# Editing a minibinder against a Lactobacillales glycosyltransferase

The target was a glycosyltransferase from Lactobacillales, or possibly one domain of it.

Target sequence: MIFVIVGTHEQQFNRLLIAMDGLVQKSVINEPVILQTGFSDYIPQNCQWKKFLTAQEIESNIKQARIVITHGGPASFIASLQVGKIPIVVPRQKKYGEHINNHQLDFVKFIEKKQNNIIPVYDIRNLENIIINYDSEVKKKDNKGLTNTQNFNQKFSEIVDDIFPK

Starting 77-residue minibinder: MSEKDQEFVEEVLRIALSDDDDDDDDGALLEYLQKKVKELPSIEDVLEFLRKIISELSDPDQAEDVRDIAVVILFLL

All structures and binding effects were predicted from computer-built interfaces, and none was measured.

## Mutant 1

Seemingly, the predicted affinity of p.Phe8Tyr/p.Glu11Thr/p.Arg51Gln/p.Glu64Pro was far lower than that of the starting design, which remained the current lead. The mutant could not be placed reliably on the target, so only the old contacts offered clues. Binder Glu11 and Arg51 had formed salt bridges with target Lys114 and Glu158, respectively, which neutral replacements could not reproduce. Binder Glu64 had hydrogen-bonded to target His9, and proline, lacking a backbone amide hydrogen, may also have disturbed helix 4.

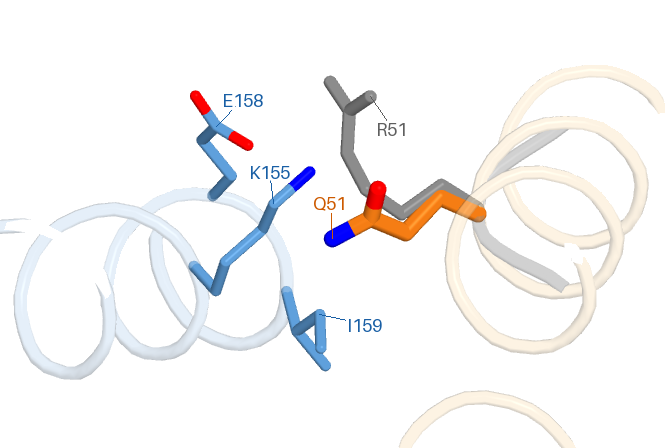
The p.Arg51Gln edit, laid onto the earlier pose, with the old side chain in gray, the new one in orange and target Lys155, Glu158 and Ile159 in blue. The close-ups each come from a single predicted structure, whose polar contacts are dashed; the text follows the consensus of the predictions, so the two can differ.

## Mutant 2

My read on p.Glu11Arg/p.Arg67Ile/p.Asp68Arg/p.Leu74Lys was probably a large loss in predicted affinity, and the edits were dropped. No dependable binding arrangement emerged. Binder Glu11 had paired with target Lys114, so reversing its charge plausibly turned attraction into repulsion. On binder helix 4, Asp68 had rested against target Pro74 and Phe107, and Leu74 against target Phe152, Lys155 and Phe156. Long, positive side chains seemed ill suited to those largely nonpolar surfaces.

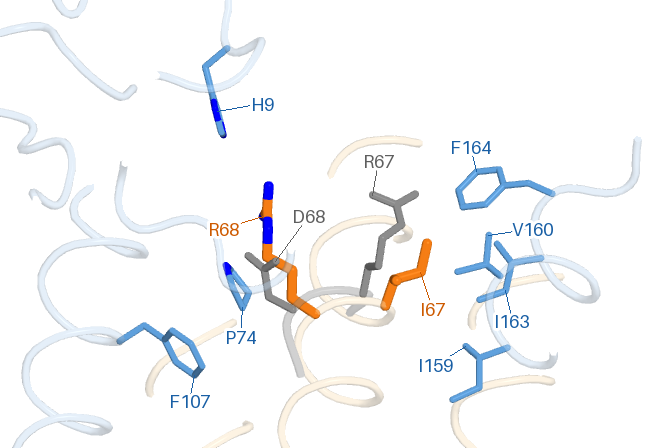
The p.Arg67Ile/p.Asp68Arg edits with target His9, Pro74, Phe107, Ile159 and Ile163.

## Mutant 3

The prediction for p.Phe75Tyr was affinity-enhancing, and this mutant became the current lead. On binder helix 4, Phe75 had touched target Ile78 and Leu146. Tyrosine kept the Ile78 contact, met target Gln115 and Phe152, and hydrogen-bonded to target Asn117. The site apparently suited an aromatic ring with a polar tip.

The binder also shifted, bringing its Asp65 against target His103 and its Leu76 against target Phe110, while its Phe8 lost touch with Phe110. The benefit may therefore have extended beyond the new hydrogen bond.

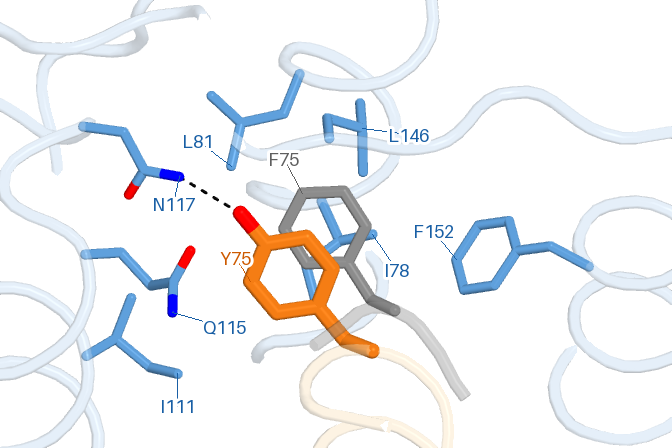
The p.Phe75Tyr edit among target Ile78, Gln115, Asn117, Leu146 and Phe152.

## Mutant 4

The p.Ser18Gly/p.Val71Ile mutant appeared to have higher modelled affinity than the current lead, and both edits were carried forward. Binder Val71, on helix 4, had nestled against target Pro74, Ala75 and Phe156. Isoleucine, one carbon larger, kept those partners and reached target Ile159 and Val160 too. Binder position 18 had no lasting target contact before or after, so better filling of this hydrophobic pocket was the likelier explanation, although neither edit was tested alone.

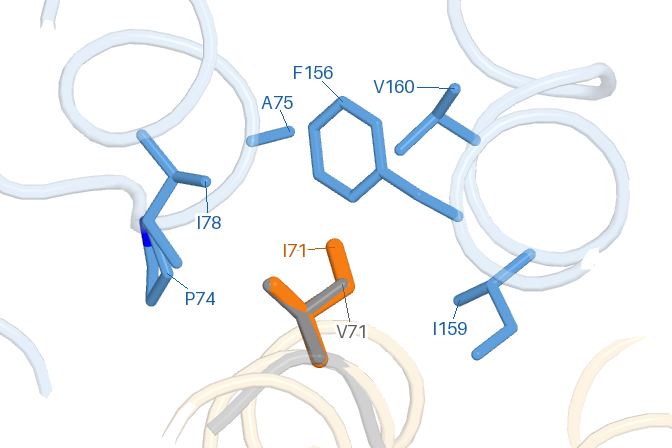
The p.Val71Ile edit with target Pro74, Ala75, Ile78, Phe156, Ile159 and Val160.

## Mutant 5

I read p.Asp20Asn/p.Glu44Phe/p.Arg67Phe/p.Leu76Arg as a probable steep fall in computed affinity, leaving the current lead in place. Binder Asp20, Glu44 and Arg67 had formed salt bridges with target Lys94, Lys155 and Asp162, respectively, and each lost its charge. Meanwhile, arginine introduced a charge where binder Leu76 had lain against target Phe110, Ile111 and Gln115. Either kind of change could have hurt, but the modelled complex was too uncertain to show how.

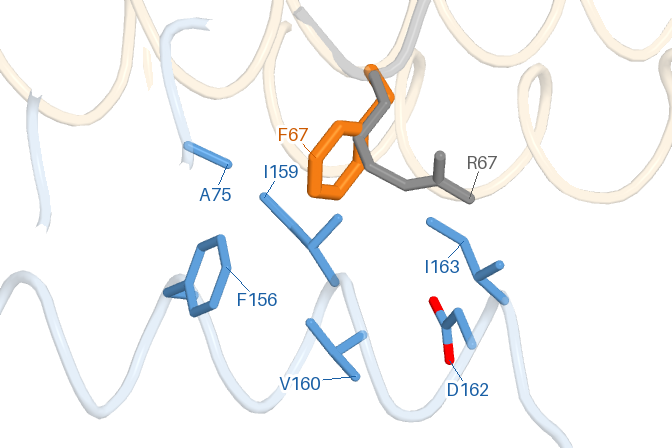
The p.Arg67Phe edit beside target Phe156, Ile159, Asp162 and Ile163.

## Mutant 6

The computed verdict on p.Ile53Val/p.Asp65Ala/p.Leu74Gly was affinity-reducing, and the mutant was set aside. Binder Asp65 had hydrogen-bonded to target His99 and Asn101, whereas alanine only brushed target His103. Glycine at binder position 74 gave up leucine's packing against target Phe152, Lys155 and Phe156, retaining just a glancing contact with Phe152, and may have loosened helix 4. The binder shifted as well, while its position 53 made no regular target contact in either form.

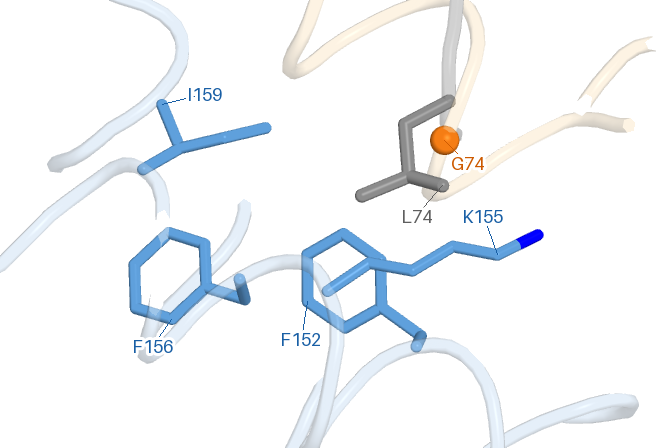
The p.Leu74Gly edit with target Phe152, Lys155, Phe156 and Ile159.

## Mutant 7

Compared with the current lead, p.Tyr32Glu/p.Ile53Val/p.Ile54Val/p.Ile71Glu seemed to have much lower predicted affinity, so it was discarded. Binder Glu71 found a hydrogen bond to the backbone of target Ala75 but lost isoleucine's contacts with target Pro74, Ile159 and Val160. That bond probably could not repay the cost of moving a carboxylate out of water and into a greasy pocket. Binder Val54 newly touched target Ile163, while the other edits lay off the interface and might have affected the fold.

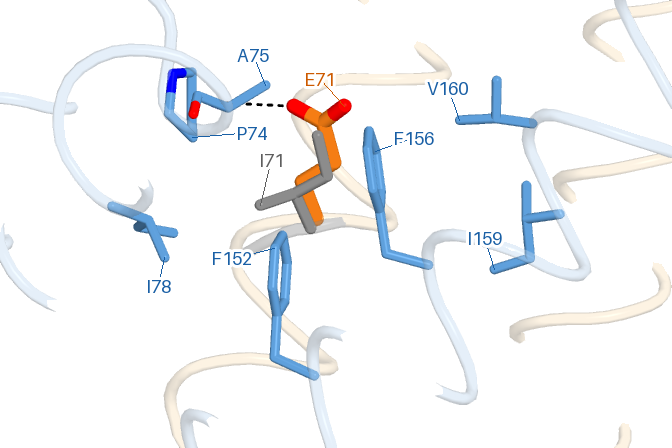
The p.Ile71Glu edit among target Pro74, Ala75, Phe156, Ile159 and Val160.

## Mutant 8

My reading of p.Ile15Met was a probable loss in modelled affinity, and the current lead stood. On binder helix 1, methionine touched the same target residues as isoleucine had: Asp106, Phe107 and Phe110. Its own contacts thus did not explain the result. Nearby, binder Val12 lost target Phe107, and hydrogen bonds from helix 4 were rearranged, hinting that the longer, more flexible side chain fitted less well among these particular neighbors.

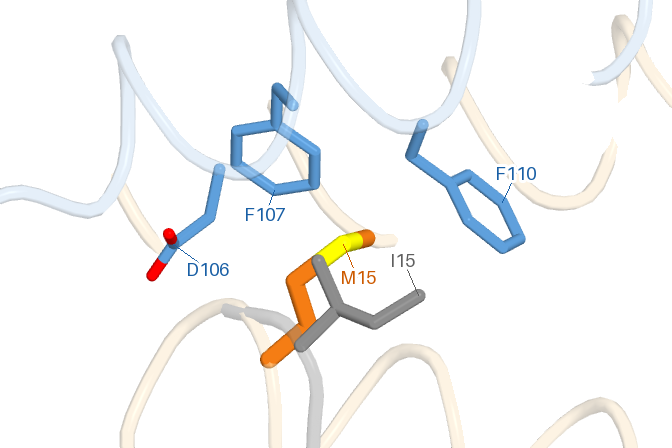
The p.Ile15Met edit with target Asp106, Phe107 and Phe110.

## Mutant 9

The p.Val12Ile/p.Ile15Met/p.Ala16Ile/p.Asp61Tyr combination was predicted to be affinity-enhancing and became the current lead. Binder Ala16 had touched only target Phe107, but isoleucine also covered target His103 and Asp106, with a backbone hydrogen bond to His103. Binder position 12 switched from target Phe107 to Phe110. On helix 4, binder Tyr61 kept aspartate's partners, target Gln11, His99 and Ile100.

Binder Met15, unfavorable alone, came along too. Its larger neighbors may have accommodated it better, or the other edits may simply have outweighed its cost.

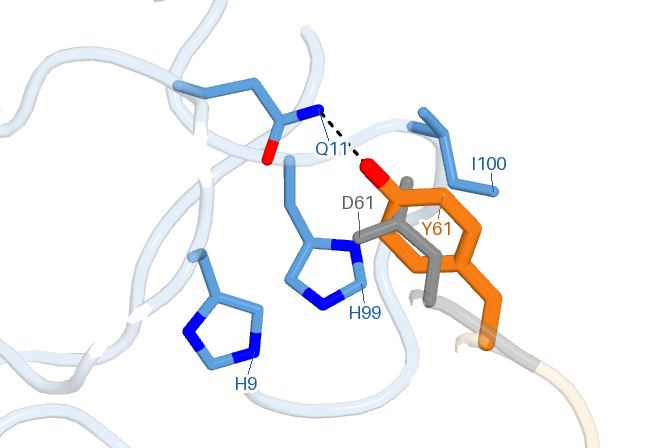
The p.Asp61Tyr edit with target His9, Gln11, His99 and Ile100.

## Mutant 10

Seemingly, p.Phe8Leu/p.Glu31Asp/p.Pro60Glu had far lower computed affinity than the current lead, and it was not kept. Binder Pro60 had made no consistent target contact, and glutamate merely grazed target Ile100 and Asn101. Yet the binder moved, and its Ile16 and Asp26 lost their hydrogen bonds to target His103. Proline often suits the start of a helix, so replacing it may have altered how helix 4 was presented, though this was not tested separately.

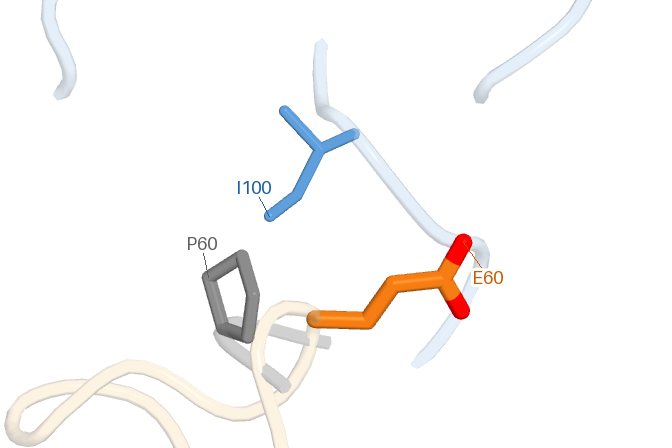
The p.Pro60Glu edit near target Ile100, with the old binder laid onto the new pose.

## Mutant 11

For p.Glu11Tyr/p.Met15Gly/p.Leu17Met/p.Arg51Leu, my read was probably a large drop in expected affinity, so nothing was carried forward. Binder Tyr11 still lay against target Phe110 but could not form glutamate's salt bridge with target Lys114. Glycine at binder position 15 surrendered the packing against target Asp106 and Phe110, and neighboring binder Ile16 lost its hold on target His103 and Asp106. Together, the edits appeared to weaken the seating of helix 1.

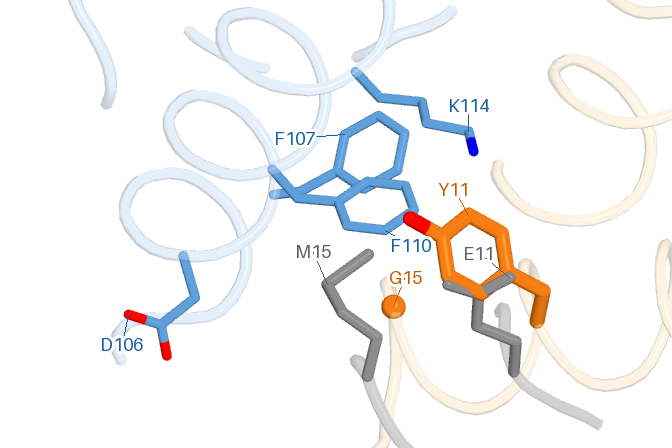
The p.Glu11Tyr/p.Met15Gly edits with target Asp106, Phe107, Phe110 and Lys114.

## Mutant 12

The prediction for p.Glu64Met/p.Arg67Gln/p.Ile71Glu was strongly affinity-reducing, and the current lead was retained. No trustworthy placement was found. The edits removed the binder side chains that had hydrogen-bonded to target His9 and formed a salt bridge with target Asp162. They also put a charge at binder position 71 again, plausibly repeating the mismatch suspected in mutant 7.

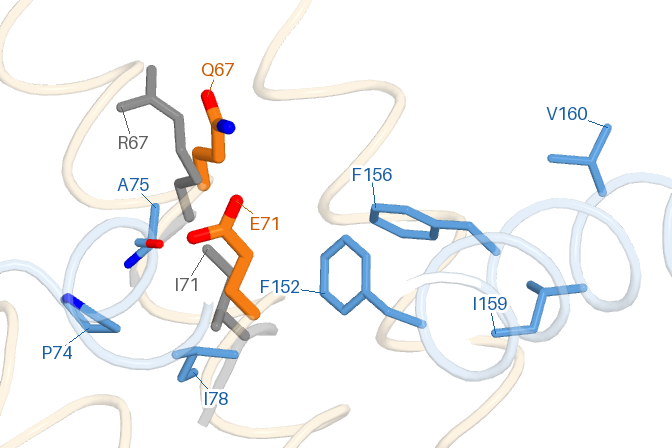
The p.Arg67Gln/p.Ile71Glu edits with target Pro74, Ala75, Phe156, Ile159 and Val160.

## Mutant 13

The predicted affinity of p.Phe8Leu/p.Asp19Glu/p.Pro41Gly/p.Lys52Asp seemed higher, making it the current lead. On binder helix 1, Leu8 settled against target Phe110, which phenylalanine had no longer been engaging. Binder Glu19 remained near the like charge of target Asp106, and binder positions 41 and 52 stayed off the interface. The leucine contact was a plausible contributor, but the same edit had appeared in the much poorer mutant 10, so it did not guarantee a gain.

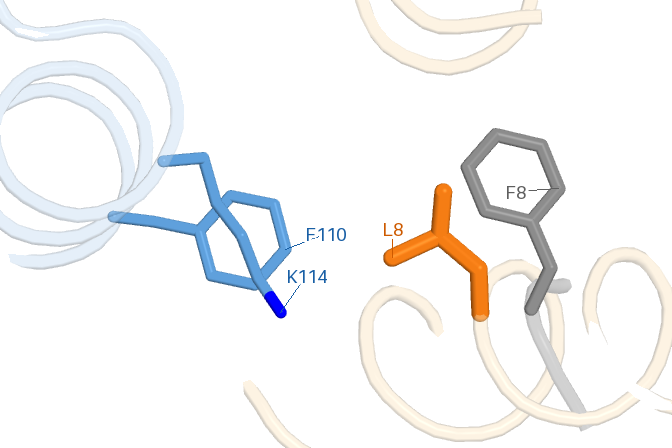
The p.Phe8Leu edit with target Phe110 and Lys114.

## Mutant 14

My read on p.Glu44Asp/p.Glu48Gln was probably no real difference in predicted affinity, and neither edit was adopted. On binder helix 3, Asp44 formed a salt bridge with target Lys155, which glutamate had only skimmed, while binder position 48 had no persistent partner either way. The new ion pair may have added little because water competes well for surface charges.

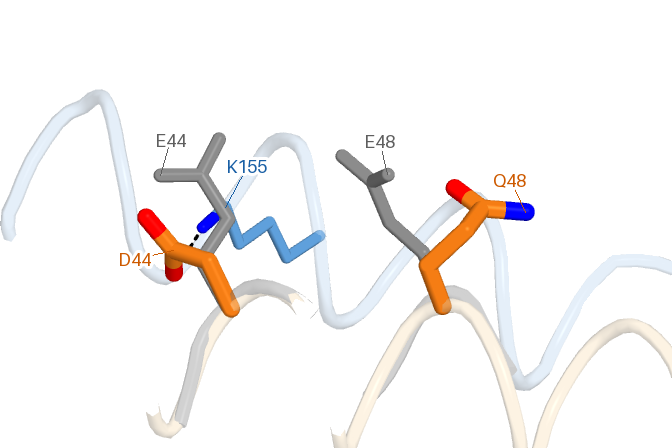
The p.Glu44Asp/p.Glu48Gln edits with target Lys155.

## Mutant 15

The computed verdict on p.Asp26Ala/p.Glu31Asp/p.Leu50Phe was affinity-enhancing, and this mutant became the current lead. The contacts did not explain why. Binder Asp26 had faintly touched target His103, and none of the new side chains engaged the target consistently. Alanine might have steadied binder helix 2, or phenylalanine improved packing around helix 3, but both ideas were conjecture.

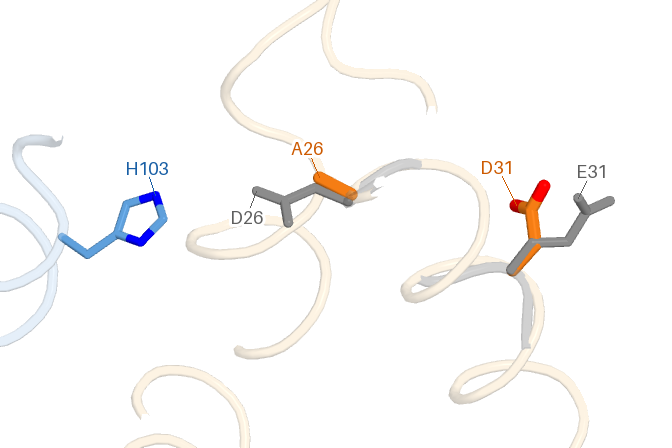
The p.Asp26Ala/p.Glu31Asp edits with target His103.

## Mutant 16

Relative to the current lead, p.Ile16Leu/p.Asp52Lys/p.Asp65Ser/p.Ile71Gln appeared far lower in modelled affinity and was rejected. Its position on the target could not be established. Binder Ile16 and Asp65 had both touched and hydrogen-bonded to target His103, while binder Ile71 had filled the hydrophobic pocket. Glutamine is neutral but polar, so the result suggested that the pocket might disfavor polarity even without charge, though the accompanying edits could also have been responsible.

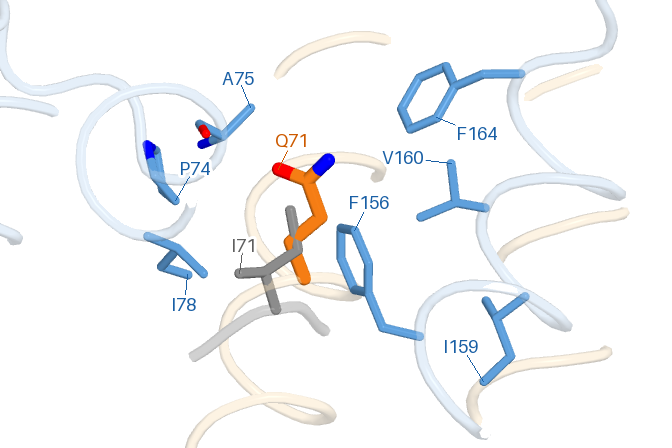
The p.Ile71Gln edit among target Pro74, Ala75, Ile78, Phe156, Ile159 and Val160.

## The best design

Mutant 15 was the best overall, combining its own edits with those of mutants 3, 4, 9 and 13. Its predicted binding was far better than that of the starting design, and its interface was modelled with confidence.

Final sequence: MSEKDQELVEEILRMILGEDDDDDDAGALLDYLQKKVKELGSIEDVLEFFRDIISELSDPYQAEDVRDIAIVILYLL

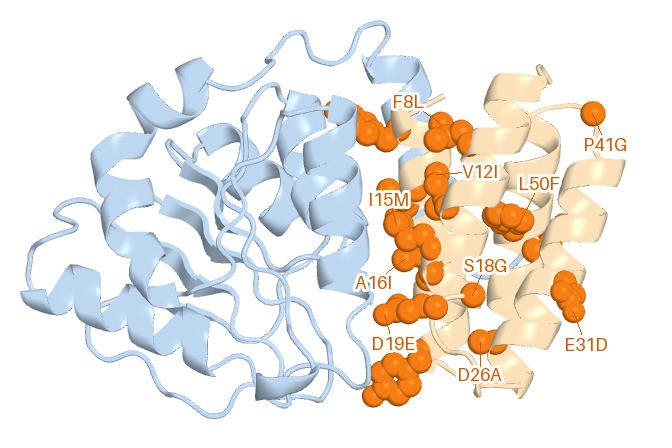
The whole final complex, with the target in pale blue, the binder in pale orange and side chains that differ from the start as orange spheres.

## What this target wants from a binder

The predictions favored a largely hydrophobic face on binder helix 4. At its center, Ile71 filled the pocket lined by target Pro74, Ala75, Ile78, Phe156, Ile159 and Val160, supported by binder Val72, Leu74 and Leu76. Binder Tyr75, the only gain traced to a single edit, combined aromatic packing with a hydrogen bond to target Asn117.

On binder helix 1, the favored design laid substantial nonpolar side chains at positions 12, 15 and 16 across target His103, Phe107 and Phe110, although isoleucine beat methionine at 15 in the direct comparison. Polar partners completed the interface: binder Tyr61, Glu64 and Asp65 hydrogen-bonded to the patch formed by target His9, Glu10, Gln11, His99 and His103, while binder Glu11 and Arg51 paired with target Lys114 and Glu158.

The predictions disfavored binders with polar or charged residues at 71, positive charges at 68, 74 or 76, glycine at 15 or 74, or replacements of Glu11, Arg51, Pro60, Glu64, Asp65 or Arg67. Those warnings all came from combined edits, so each carried less certainty than a single-edit comparison would.